A methionine on a helix of the target, an ADF-H domain-containing protein, offered a flexible, nonpolar side chain that both helices of a 72-residue minibinder met. No binding measurements entered this work; every structure and every effect was predicted.

Target sequence: MSGLDAPEVAAAYDAVRSDKDETNWLLISYASAVGNKLSLTKTGTGGLSELVKELDDGQVQYGYVRVEYANDKESTRVKFVLVVWIGESTKVMRKARVSIESGDVKRQLAHHSIAVTTGDRGELDERDIVTRLRKAGGADYNGGRG

Starting binder sequence: DYADEAKYNKEQFDHLIRMMIKLQIQALAKAKRRAKEQGWSEEEYQRRVKKLNDDFEENMAIMKAMKKRQLQ

That methionine, M93, lay in a helical stretch of the target where nonpolar V92, A96 and I100 were interspersed with polar or charged K95, R97, S99 and E101. Loop residues N36 and E88 extended the site. Binder helix 1 ran along this stretch, the loop preceding it reached target R97 and E101, and helix 2 touched M93. Each trial tested one swap in the binder against the baseline, meaning the best design up to that point.

## Trial 1: F56M

Taken on its own, F56M appeared binding-neutral in the prediction. Neither the original phenylalanine in binder helix 2 nor the methionine kept a consistent contact with the target, so exchanging one nonpolar side chain for another probably left the interface undisturbed. The starting design remained the baseline.

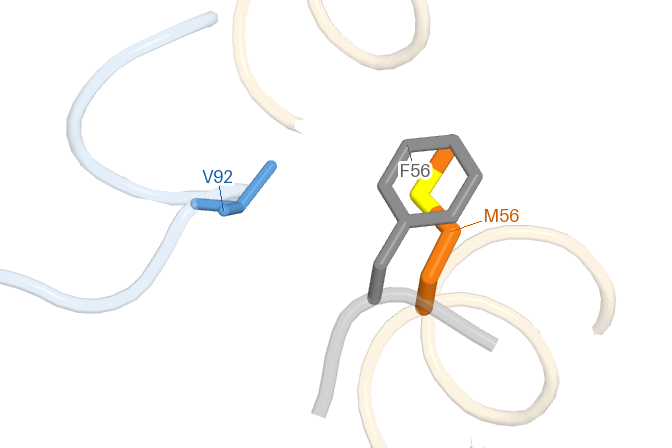
F56M near target V92, with the old side chain in gray, the new one in orange and the target residue in blue. These views use one predicted model apiece and draw its polar contacts as dashes; the discussion ignores those that don't recur across predictions.

## Trial 2: Y8E

The predicted annotation for Y8E was strongly affinity-reducing. Binder Y8, in the loop before helix 1, had hydrogen-bonded to target R97 and E101 while resting against I100. With glutamate, the binder could not be placed reliably on the target. Loss of the ring and repulsion from E101 may have outweighed any attraction to R97. The swap was discarded.

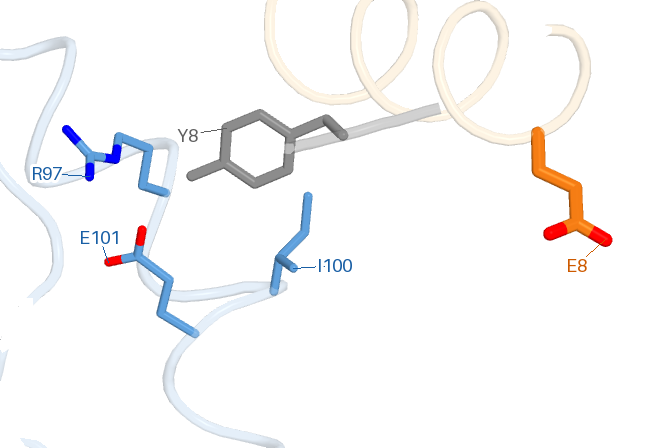
Y8E superimposed on the baseline pose, with target R97, I100 and E101.

## Trial 3: L16D

As long as L16D was included, the binder was predicted to fall far short of the baseline. L16, in binder helix 1, had packed against target A96, R97 and I100, whereas the variant had no dependable binding geometry. Burying a short, charged side chain in this largely nonpolar patch was probably costly, even with an arginine nearby. Leucine was retained.

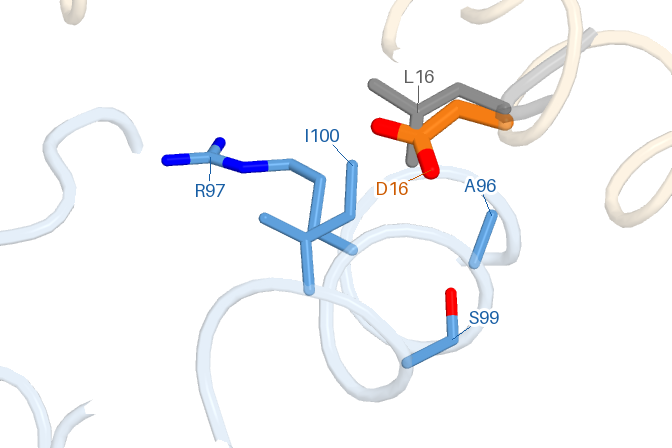
L16D superimposed on the baseline pose, with target A96, R97, S99 and I100.

## Trial 4: L23D

L23D was computed to be unfavorable for binding. Farther along helix 1, binder L23 had rested on target V92, K95 and A96, but aspartate only grazed them. The loss suggested that nonpolar bulk mattered more here than a negative charge near K95, whose long hydrocarbon stem can itself serve as a packing surface. The swap was not kept.

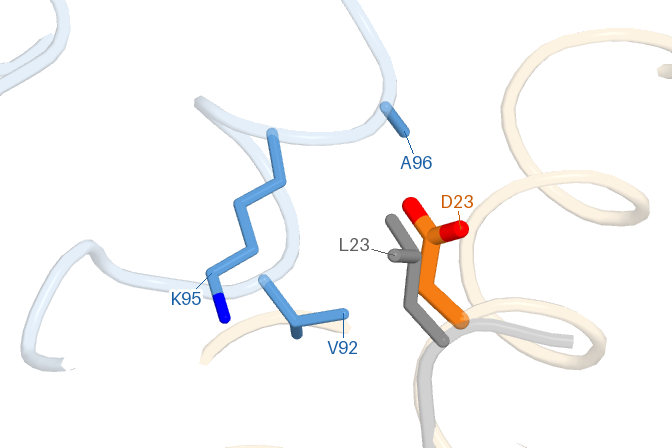
L23D beside target V92, K95 and A96.

## Trial 5: Y8H

The complex between the target and the binder bearing Y8H was expected to be much looser than the baseline complex. No trustworthy bound arrangement emerged. Histidine is aromatic and can form hydrogen bonds, but it is shorter than tyrosine and may have been unable to reach target R97 and E101 while covering I100. The baseline was unchanged.

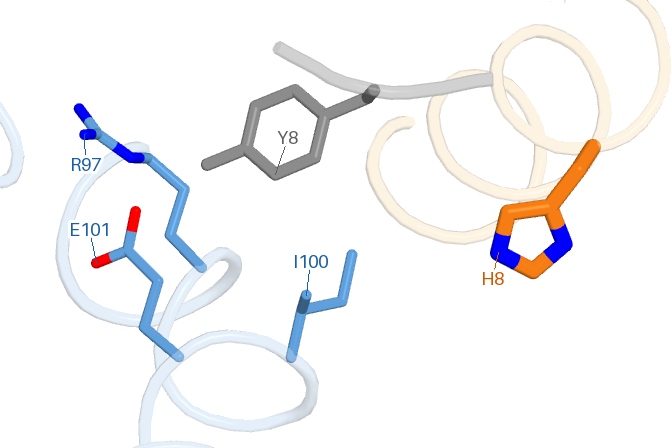
Y8H superimposed on the baseline pose, with target R97, I100 and E101.

## Trial 6: Y8K

Considered alone, Y8K was predicted to disfavor binding heavily, and the binder's position became uncertain. Lysine could in principle have paired with target E101, but it would also have brought positive charge close to R97 and offered no flat ring to I100. Charge complementarity with just one of these neighbors seemed insufficient, and tyrosine stayed.

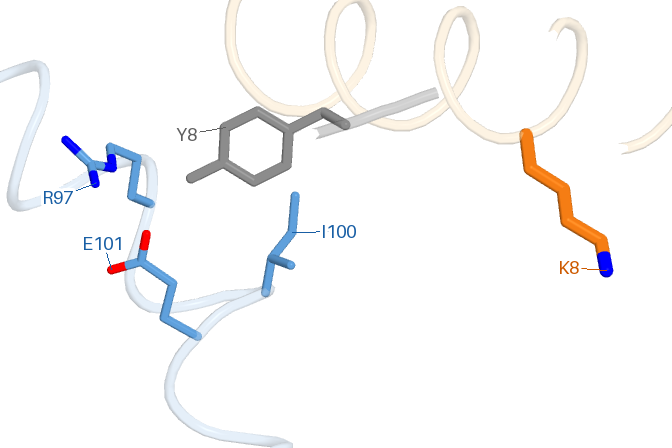
Y8K superimposed on the baseline pose, with target R97, I100 and E101.

## Trial 7: Y8L

Y8L was classed as sharply affinity-reducing in the prediction, again without a well-defined complex. Leucine preserved nonpolar character suited to target I100, but its side chain could not hydrogen-bond to R97 or E101. Together with the other swaps at this position, the result suggested that tyrosine's combination of ring, reach and hydroxyl mattered. Y8L was set aside.

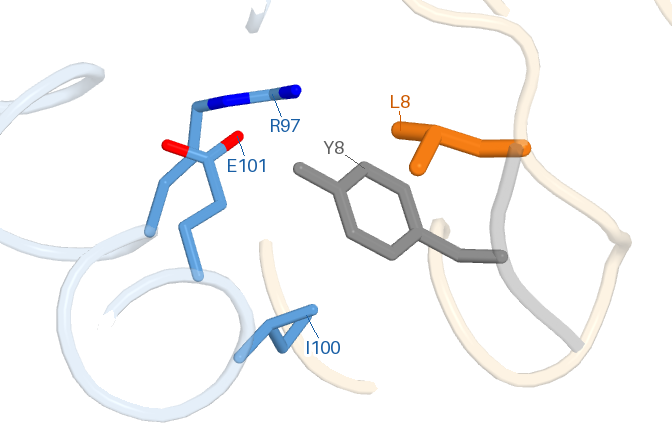
Y8L with target R97, I100 and E101.

## Trial 8: Q12N

With Q12N present, the binder was expected to underperform the baseline by a wide margin. Q12, early in binder helix 1, had leaned on target I100, and the variant could not be docked with any certainty. Asparagine has the same amide but is one methylene shorter, so lost reach was a plausible cause, although that contact hardly explained so large an effect. Glutamine was retained.

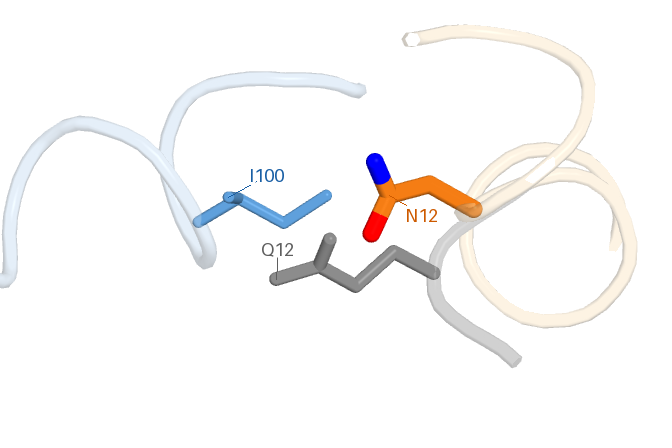
Q12N with target I100.

## Trial 9: Q12W

Q12W was modelled as unfavorable for binding. Tryptophan still lay against target I100, as glutamine had, so the contacts did not account for the decline. Since both a shorter and a much bulkier side chain had fared worse, the position may have suited glutamine's particular length and flexibility. The swap was dropped.

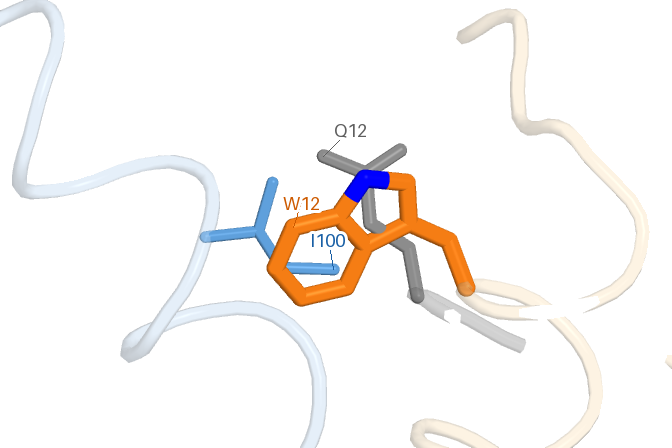
Q12W with target I100.

## Trial 10: M20R

The modelled complex bearing M20R was likely about as tight as the baseline complex. Arginine in binder helix 1 packed against target V92 and M93 as methionine had, presumably through its aliphatic stem. Elsewhere, binder L16 lost contact with target A96, and binder I62 with target M93, without an evident net penalty. The swap offered no advantage and was not adopted.

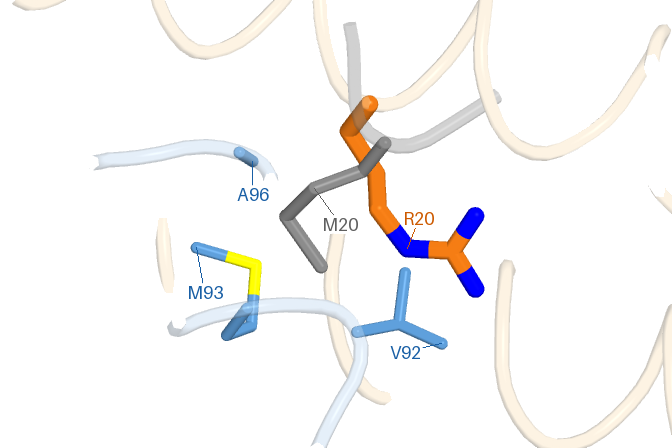
M20R with target V92, M93 and A96.

## Trial 11: L23I

By itself, L23I appeared to favor predicted binding greatly. Isoleucine in helix 1 met the same target residues as leucine, namely V92, K95 and A96, and the new contacts arose elsewhere. Binder R34 formed a salt bridge with target E88, binder N59 hydrogen-bonded to the backbone of target M93, and binder M66 settled against that methionine.

Isoleucine branches closer to the backbone than leucine does, and this change of shape may have adjusted how both helices sat on the target. The L23I design became the baseline.

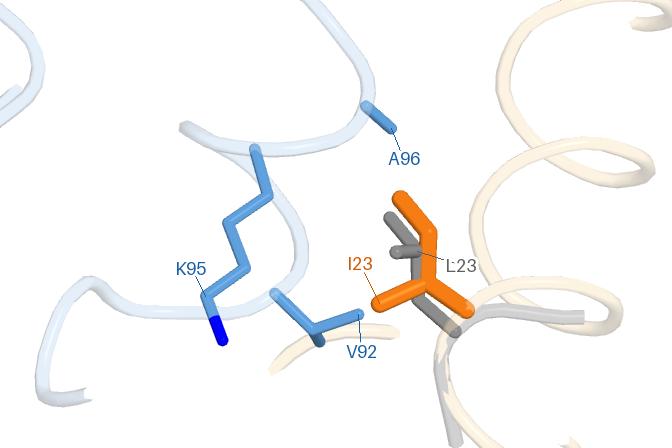
L23I beside target V92, K95 and A96.

## Trial 12: L16Y

The computed annotation for L16Y, relative to the new baseline, was affinity-reducing. Tyrosine kept leucine's contacts with target R97 and I100 but not with A96, and binder Y8 and Q12 both lost their packing against I100. The larger ring probably displaced neighbors that shared the same target surface. The swap was not carried forward.

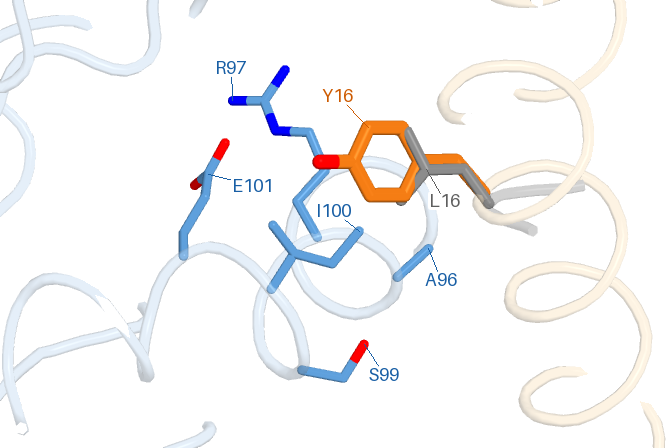
L16Y with target A96, R97, S99, I100 and E101.

## Trial 13: L16W

While it carried L16W, the binder was predicted to underperform the baseline. Tryptophan likewise touched target R97 and I100 but missed A96. Binder Y8 gained a hydrogen bond to target N36 while losing its bond to R97 and its packing against I100. Binder A6 parted from target N36, and binder M63 reached target R97.

The added bulk seemed to have rearranged the binder's loop, and the new contacts apparently did not compensate. Leucine was again retained.

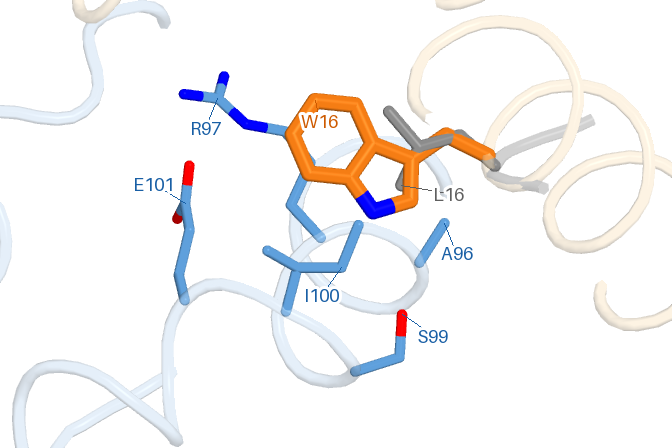
L16W with target A96, R97, S99, I100 and E101.

## Trial 14: I62F

I62F was predicted to be neutral for binding. In binder helix 2, phenylalanine preserved isoleucine's contact with target M93 and extended to target V34, but binder M66 no longer touched M93. The gain and the loss may have cancelled, and the baseline stayed as it was.

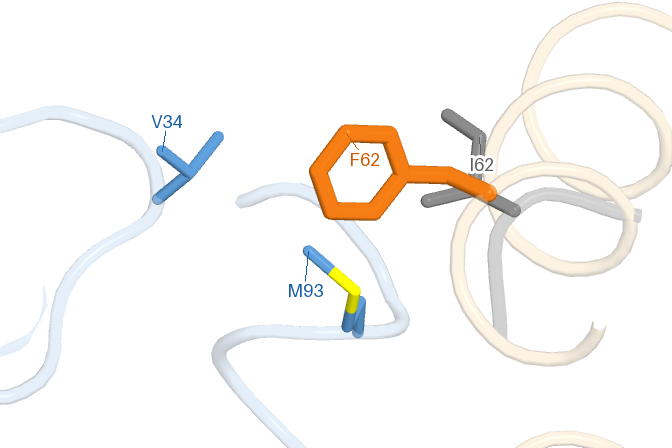
I62F with target V34 and M93.

## Trial 15: Q26L

The complex formed with the Q26L binder was expected to differ little in strength from the baseline complex. Neither glutamine nor leucine at this helix 1 position engaged the target consistently, so the extra nonpolar surface probably had no partner across the interface. The swap was not kept.

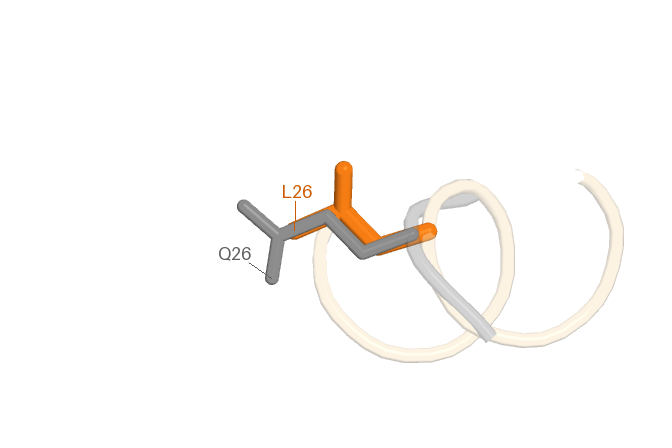
Q26L, with no target residue near enough to be drawn.

## Trial 16: N59Q

Taken on its own, N59Q was predicted to favor binding. In the baseline, N59 of binder helix 2 had packed against target V92 and M93 and hydrogen-bonded to the M93 backbone. Glutamine kept that bond while its packing moved to target K91 and V92. The additional methylene may have let the amide reach the backbone more comfortably while lying along the neighboring surface. N59Q was carried forward alongside L23I.

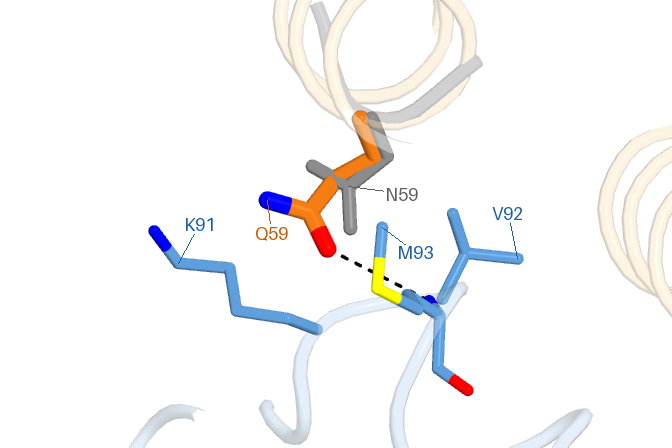
N59Q with target K91, V92 and M93.

## Final design

The best design overall was L23I+N59Q. It was predicted to bind far better than the starting design, and its interface was modelled with confidence.

Final binder sequence: DYADEAKYNKEQFDHLIRMMIKIQIQALAKAKRRAKEQGWSEEEYQRRVKKLNDDFEEQMAIMKAMKKRQLQ

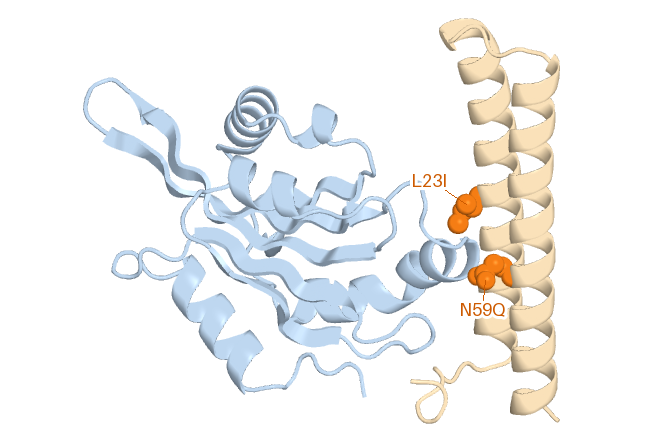
The whole final complex, with the target in pale blue, the binder in pale orange and the side chains changed by L23I+N59Q as orange spheres.

## What the target favored

Around target R97, I100 and E101, the predictions favored tyrosine at binder position 8, where it supplied both packing and hydrogen bonds, and glutamine at position 12. Along helix 1 they favored medium-sized aliphatic side chains: leucine at position 16 against target A96, R97 and I100, and isoleucine at position 23 against target V92, K95 and A96. In helix 2, glutamine was preferred to asparagine at position 59 as a partner for the target M93 backbone.

Binder M20, I62 and M63 surrounded target M93, and arginine at position 20 or phenylalanine at position 62 was tolerated without benefit. The final model also had binder H15 hydrogen-bonded to target S99, binder M19 against target A96, binder A6 against target N36, and binder K30 and R34 paired with target E88, although no swap tested these positions.

The predictions argued against replacing binder Y8 with a charged, aliphatic or smaller aromatic residue, shortening or greatly enlarging Q12, placing aspartate at position 16 or 23, and putting a large aromatic ring at position 16. Swaps at positions 26 and 56, which lacked lasting target contacts, made little difference. The predicted gains came from keeping the chemistry of an existing contact while adjusting its branching or reach.